User: The target is an FeS cluster biogenesis domain-containing protein from Paenibacillus.

Target sequence: MKINVEPAVAQWYIDEMGLKHGDQLHIFVRLGGCGSVQPGMSLGITKEPSEAPRLKQVSEGIEFYMLEDQLWYLENKSLSLQFNEKEEGVGFYVS

Starting nanobody, numbered sequentially: QVQLVESGGGLVQTGGSLRLSCAASGRTLDNYRIGWFRQAPGKEREFVSSISWDTGRTFYANSVKGRFTISRDNAKNTVYLQMNSLKAEDTAVYYCAAQDGLRGNVRRPEDYDYWGQGTQVTVSS

This is the structural model for those sequences.
């Protein structure tokens, strides 16, 4: 079970949120939205520091993480963040 | 919860200008993207423009580049859409929308969580 973040995704969030090297992005489970894994739930992302136990991946100097207590959402699969140039945005995929 | 109220719509002649406002309330807009969409009768809702609240980074549909300008006023919790050189094709209901957490795609209406009720823009010759 891994988090994979394309460099283009990390750069997108750097530009979008004004991130600096060492900043942390919290990927969290939210109610609602078009979820790919669990009906009625989806993933959100926000800038939030944490020292808690977490699954993490550093991309372009930015740490992307999910807290261990929310990893049940992934069902032992991996999370991939991919940039879609046509729609100008980040896709979240669990596989 | 974010509540969005559009204003500034109306009737204007071809080549004219109009400024739309989107007032947000209920929460600060940190980590939000605010977008404008429009819908003409019998058509799907289409992307017009958006702005990142945190950085002011902007995006535009190709059909409005050079004519429309999106901006924000942090103190008023408000986003503006300045529409210049208006064409008949710009006639539509214009909606303000907010995307929480920057998770989704800039251009997809399905990725926006909160919506205003819309304001009519009519461009006539």
């Amino acid at each position: 079970m891994k988090i994979n973040v394309e460099p283009a995704v990390a750069q997108w969030y750097i530009d979008e949120m004004g991130l600096k090297h060492g900043d942390q992005l919290h990927i969290f489970v939210r109610l609602g939205g078009c979820g790919s894994v669990q009906p009625g739930m989806s993933l959100g992302i926000t800038k939030e520091p944490s020292e808690a136990p977490r699954l993490k991946q550093v991309s372009e100097g930015i740490e992307f993480y999910m807290l261990e207590d929310q990893l049940w959402y992934l069902e032992n699969k991996s999370l991939s963040l991919q940039f879609n140039e046509k729609e100008e945005g980040v896709g979240f995929y669990v596989s | 919860q974010v509540q969005l109220v559009e204003s500034g719509g109306g009737l204007v002649q071809t080549g004219g200008s109009l400024r739309l406002s989107c007032a947000a309330s209920g929460r600060t807009l940190d980590n939000y993207r605010i977008g404008w969409f429009r819908q003409a009768p019998g058509k799907e809702r289409e992307f017009v423009s958006s702005i990142s609240w945190d950085t002011g980074r902007t995006f535009y549909a190709n059909s409005v580049k050079g004519r429309f300008t999106i901006s924000r006023d942090n103190a008023k919790n408000t986003v503006y859409l300045q529409m210049n050189s208006l064409k008949a094709e710009d006639t539509a209901v214009y909606y303000c929308a907010a995307q929480d957490g920057l998770r989704g795609n800039v251009r997809r209406p399905e990725d926006y969580d909160y919506w205003g009720q819309g304001t009519q823009v009519t461009v006539s010759s």

Expert: All structures and binding outcomes here are computed predictions, not laboratory measurements.

User: Does changing the binder's arginine 103 to serine and valine 106 to glycine give better affinity?

Expert: No, poorer predicted affinity. In CDR3, Arg103 hydrogen-bonds to the target's Leu43 backbone and touches Phe92, while Val106 rests on its Trp12 and Glu88. The variant cannot be placed reliably, perhaps because the smaller residues give up that support. The starting design remains the reference.

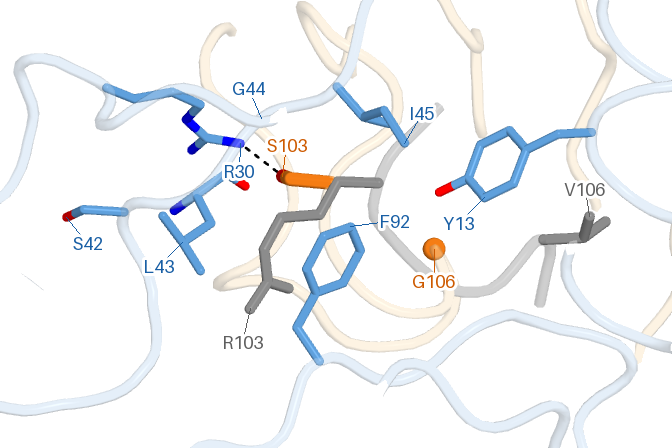
Arginine 103 to serine and valine 106 to glycine near target Leu43 and Phe92, with old side chains gray, new ones orange and target residues blue. In every panel, a dashed line is a polar contact in that particular model; the text follows the consensus of the predictions, so the two can differ.

User: Do asparagine 31 to aspartate and arginine 103 to phenylalanine improve or worsen binding?

Expert: They worsen predicted binding. Asn31, in CDR1, hydrogen-bonds to the target's Thr46, and phenylalanine cannot supply Arg103's side-chain hydrogen bond. The variant's pose is uncertain, and either substitution could be responsible.

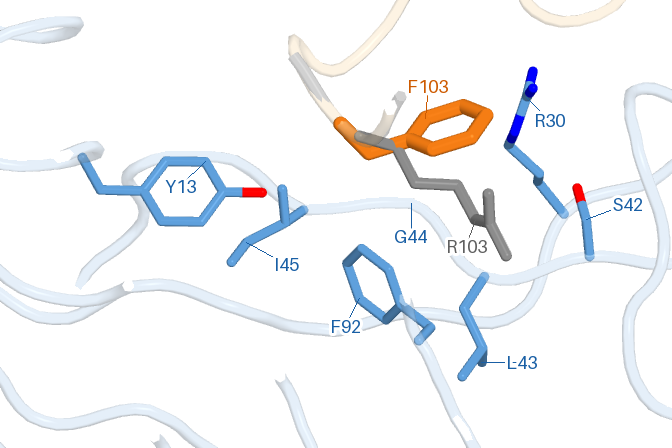
Arginine 103 to phenylalanine near target Leu43 and Phe92.

User: Tell me plainly whether asparagine 105 to phenylalanine helps or harms.

Expert: It helps predicted binding greatly. Asn105 reaches only the target's Glu87, making a hydrogen bond, whereas Phe105 lies across Asn84, Glu87, Gly89 and Val90. Burying that broader surface probably outweighs the lost bond. This becomes the reference.

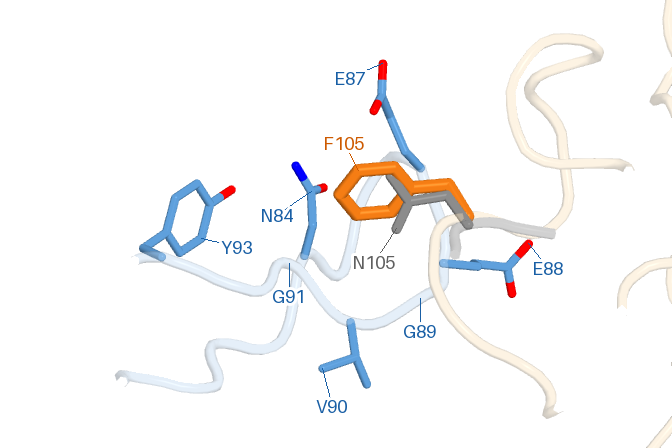
Asparagine 105 to phenylalanine beside target Asn84, Glu87, Gly89 and Val90.

User: Would you expect serine 52 to tyrosine to destabilise the complex?

Expert: Yes, it is likely destabilised. In CDR2, Ser52 only grazes the target's Glu16. Tyrosine covers Glu16 and Met17, but the binder's Asn31 and Asp54 lose Met17, and Thr55 loses its hydrogen bond to the target's Asp15. The ring may displace its neighbours.

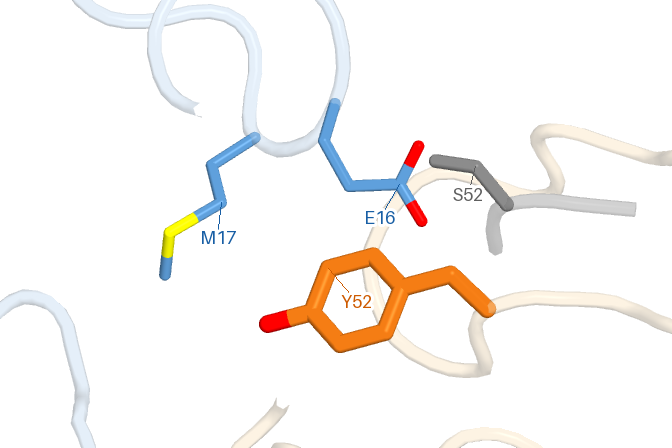
Serine 52 to tyrosine beside target Glu16 and Met17.

User: Is arginine 103 to glutamate with phenylalanine 105 to asparagine worth synthesizing for tighter binding?

Expert: No, it is predicted to bind far worse, with no dependable pose. The reference puts Arg103 near the target's Arg30, so an opposite charge looks attractive, but any benefit may be swamped by losing the Phe105 ring.

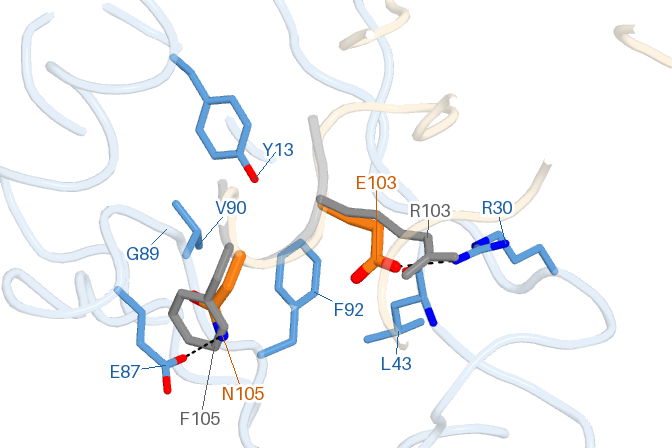
Arginine 103 to glutamate and phenylalanine 105 to asparagine near target Arg30, Glu87 and Val90.

User: Do asparagine 31 to leucine and aspartate 113 to tyrosine help or hurt?

Expert: Neither, as modelled. Asn31's contacts with the target's Met17 and Thr46 disappear, as does Asp113's salt bridge to its Arg30, and neither replacement finds a lasting partner. New hydrogen bonds elsewhere, including binder Tyr32 to target Trp12, may compensate. The reference stays.

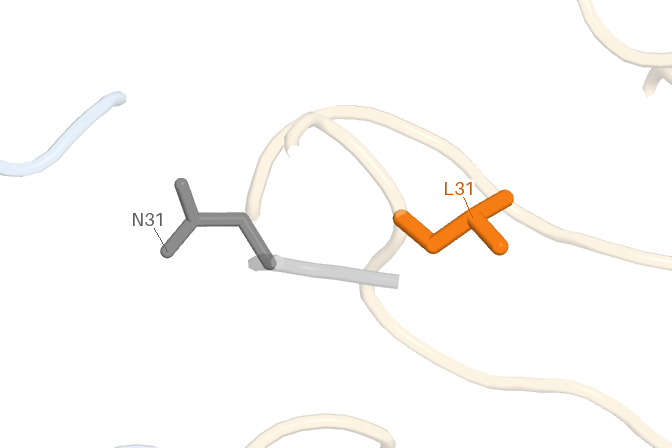
Asparagine 31 to leucine, the old binder overlaid on the new pose, with no target residue close enough to draw.

User: Does phenylalanine 59 to leucine give better affinity than the reference?

Expert: No, predicted affinity is about equal, so it is not kept. Phe59, in CDR2, touches the target's Trp12, Glu16 and Glu88, while leucine retains only Glu88. The full ring seems dispensable here.

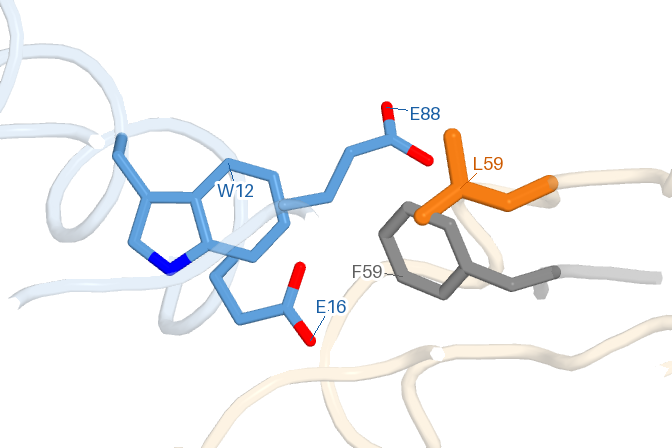
Phenylalanine 59 to leucine near target Trp12, Glu16 and Glu88.

User: Do threonine 55 to valine and arginine 103 to tryptophan improve or worsen binding?

Expert: They worsen it in the prediction. Valine still touches the target's Glu16 and Met17 but lacks the hydroxyl that bonds to the backbone of Asp15 and Glu16. Trp103 meets target Arg30 and Gly44, while binder Leu102 loses its hydrogen bond to target Tyr13. Either substitution could be costly.

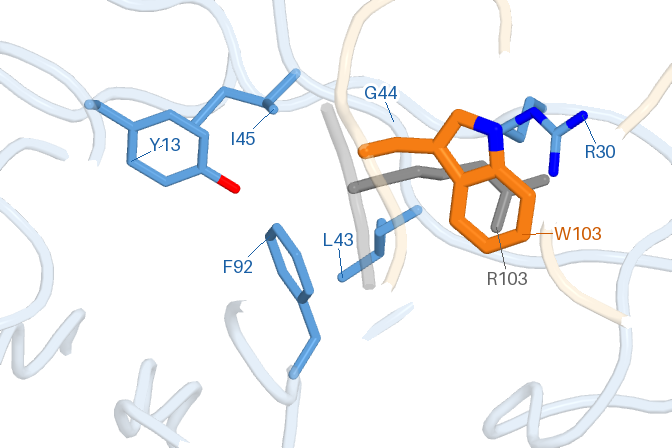
Arginine 103 to tryptophan near target Arg30 and Gly44.

User: Plainly, do glycine 101 to tyrosine and glycine 104 to serine help or harm?

Expert: They harm predicted binding. Tyr101 turns a faint contact into packing on the target's Glu16 and Met17, and Ser104 keeps glycine's backbone bond to its Val90 while adding a side-chain one. These gains don't explain the decline; CDR3 may need glycine's flexibility.

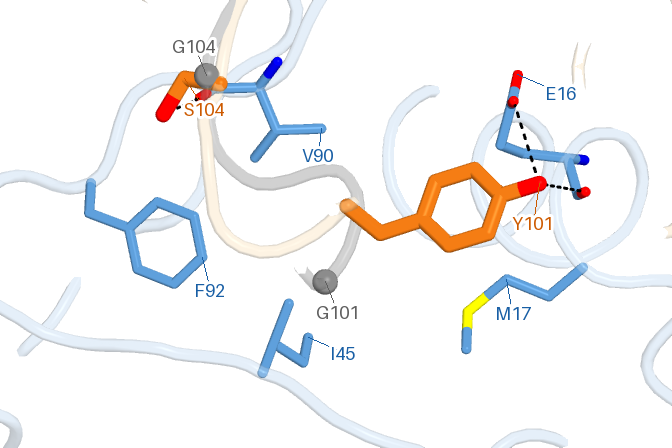
Glycine 101 to tyrosine and glycine 104 to serine near target Glu16, Met17 and Val90.

User: Would glycine 104 to aspartate with phenylalanine 105 to aspartate destabilise the complex?

Expert: Yes, severe destabilisation is predicted, and the pose becomes uncertain. Gly104 bonds to the target's Val90 backbone, and Phe105 covers the adjoining surface. Aspartates remove the ring and bring negative charge toward target Glu87 and Glu88, which probably repel them.

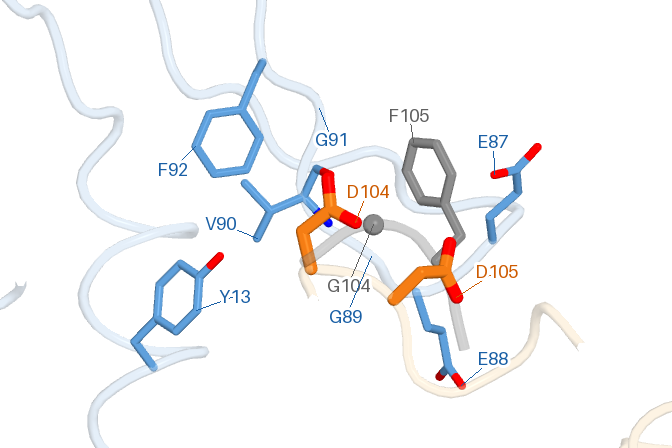
Glycine 104 and phenylalanine 105 to aspartate near target Glu87, Glu88 and Val90.

User: Is phenylalanine 59 to leucine with glycine 104 to asparagine worth synthesizing?

Expert: No, predicted binding is far worse, without a trustworthy pose. Leu59 alone is neutral, which points to Asn104. A side chain there may disturb the close backbone pairing with the target's Val90.

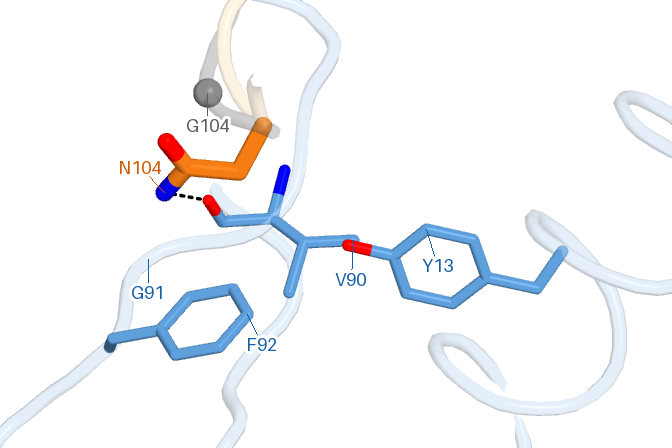
Glycine 104 to asparagine near target Tyr13, Val90 and Phe92.

User: Do arginine 33 to isoleucine and arginine 57 to tyrosine help or hurt?

Expert: They hurt predicted binding badly, and no convincing pose emerges. These arginines, from CDR1 and CDR2, both form salt bridges with the target's Glu16. Neutral replacements cannot, which probably removes an anchor on this acidic helix.

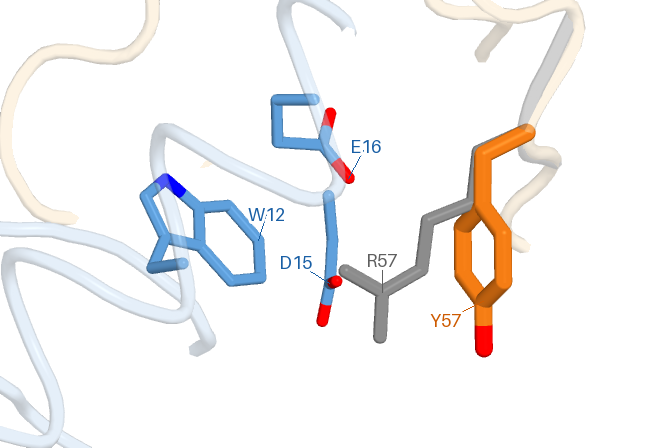
Arginine 57 to tyrosine, overlaid on the reference pose, near target Trp12, Asp15 and Glu16.

User: Do leucine 102 to isoleucine and phenylalanine 105 to tyrosine give better affinity?

Expert: No, poorer computed affinity. Ile102 preserves leucine's contacts with the target's Tyr13, Glu16 and Met17. Tyr105 keeps the ring's contacts, adding target Gly91 and a hydrogen bond to Tyr93. Binder Asn31 loses target Met17, but the contacts offer no clear explanation.

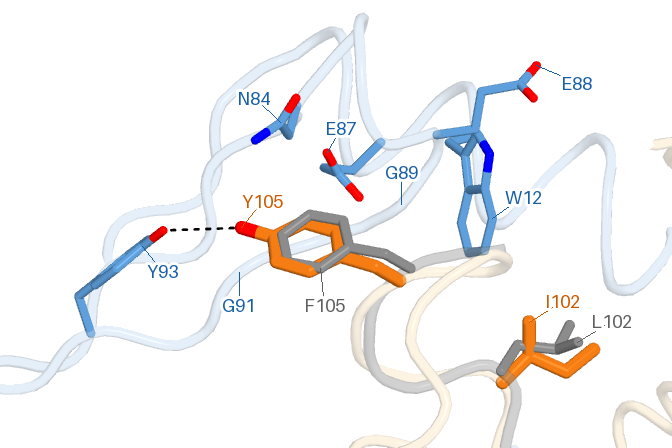
Leucine 102 to isoleucine and phenylalanine 105 to tyrosine near target Trp12, Glu87 and Tyr93.

User: Do serine 52 to arginine and arginine 103 to methionine improve or worsen binding?

Expert: They improve predicted binding. Arg52 forms a salt bridge with the target's Glu16, which serine scarcely reaches. Position 103 trades an encounter with the like-charged target Arg30 for methionine's packing on Leu43, Gly44, Ile45 and Phe92. Both plausibly contribute, though their shares are unknown. This becomes the reference.

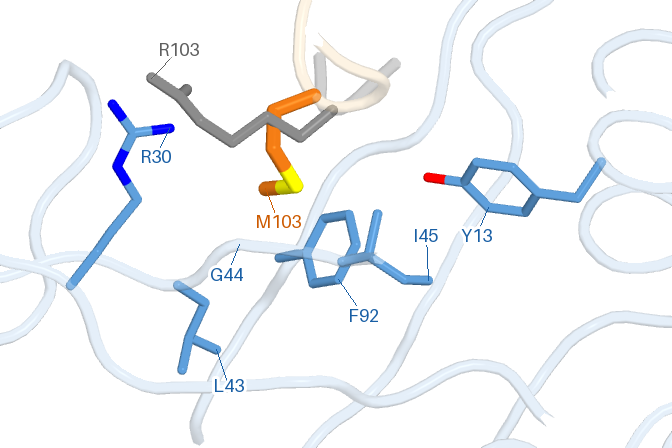
Arginine 103 to methionine near target Arg30, Leu43, Ile45 and Phe92.

User: Tell me plainly whether methionine 103 to phenylalanine helps or harms.

Expert: It harms modelled binding. The ring leaves the target's Leu43, Gly44, Ile45 and Phe92 for its Arg30, and binder Arg52 loses its salt bridge. This hydrophobic patch seems to suit a flexible chain better than a rigid ring.

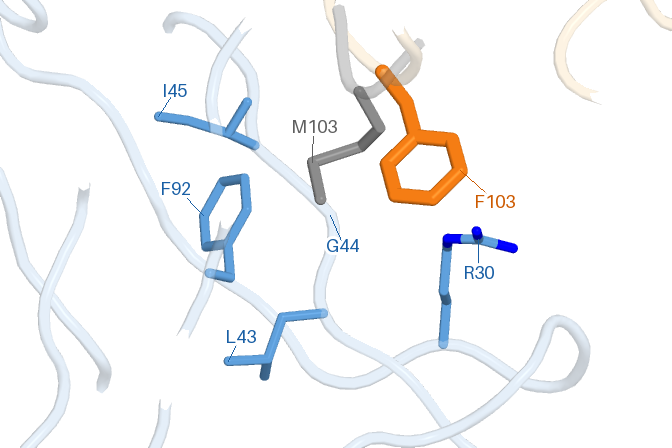
Methionine 103 to phenylalanine near target Arg30, Leu43 and Phe92.

User: Would you expect aspartate 54 to glycine with glutamine 99 to glutamate to destabilise the complex?

Expert: Yes, it is likely destabilised. Neither position, in CDR2 and CDR3 respectively, touches the target consistently before or after, so direct contacts don't account for it.

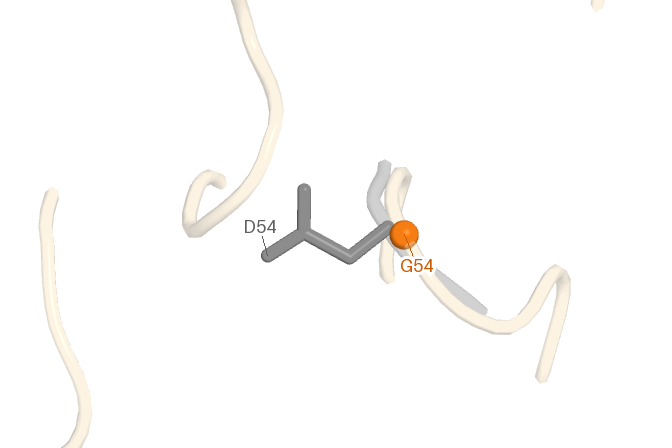
Aspartate 54 to glycine, with no target residue close enough to draw.

User: Is arginine 57 to serine with phenylalanine 59 to alanine worth synthesizing?

Expert: No, it is expected to bind far worse. Arg57 forms salt bridges with the target's Asp15 and Glu16, and both original residues lean on its Trp12. The short replacements merely brush target Glu16 and Glu88, probably sacrificing both charge pairing and burial.

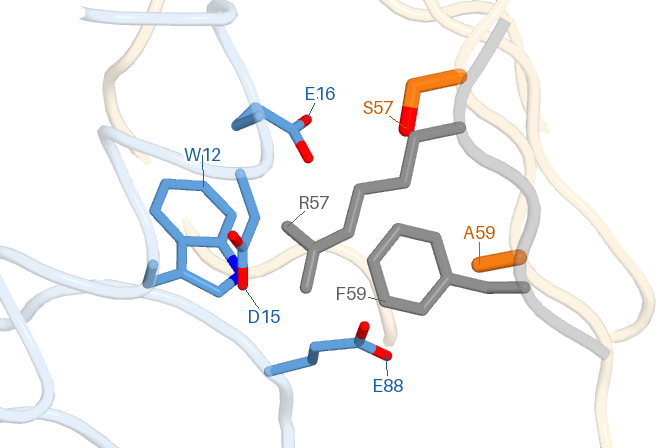
Arginine 57 to serine and phenylalanine 59 to alanine near target Trp12, Asp15, Glu16 and Glu88.

User: Do aspartate 54 to glycine and leucine 102 to tyrosine help or hurt?

Expert: They help predicted binding. Tyr102 keeps the backbone hydrogen bond to the target's Tyr13 and packs against Glu16 and Met17, where leucine meets Met17 and Ile45. The ring may cover the helix better, but Gly54, despite making no steady contact, could contribute too. Both are kept.

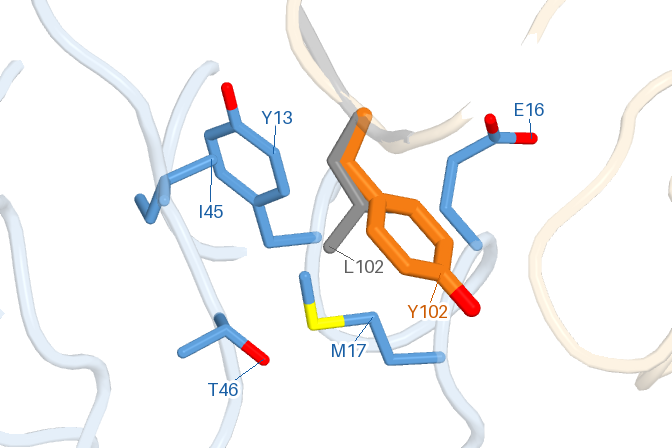
Leucine 102 to tyrosine near target Tyr13, Glu16, Met17 and Ile45.

User: Which design is best overall, and what does this target want?

Expert: That last variant, with Arg52, Gly54, Tyr102, Met103 and Phe105, is predicted to bind far better than the start: QVQLVESGGGLVQTGGSLRLSCAASGRTLDNYRIGWFRQAPGKEREFVSSIRWGTGRTFYANSVKGRFTISRDNAKNTVYLQMNSLKAEDTAVYYCAAQDGYMGFVRRPEDYDYWGQGTQVTVSS

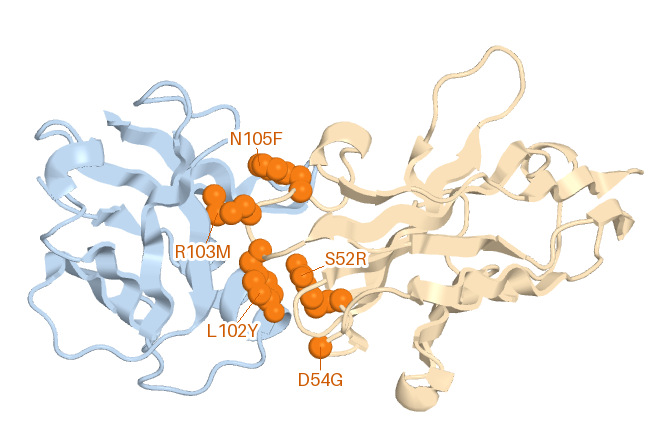
The final complex, with target pale blue, binder pale orange and side chains that differ from the start as orange spheres.

The predictions favor positive charge against the target's Asp15 and Glu16, supplied by binder Arg33, Arg52 and Arg57, with Tyr102 covering Glu16 and Met17. Along the target's strands, they favor flexible, hydrophobic methionine at 103 against Leu43, Ile45 and Phe92, glycine at 104 for backbone pairing with Val90, and phenylalanine at 105, the clearest single gain. Binder Val106 and Phe59 rest on target Trp12 and Glu88, though leucine is tolerated at 59, and binder Arg107 and Arg108 pair with target Glu88 and Glu87.

They argue against tyrosine at 52 and phenylalanine at 103. Judging from combined substitutions, they also discourage removing the arginines facing Glu16, replacing Gly104, or putting acids beside the target's Glu87 and Glu88.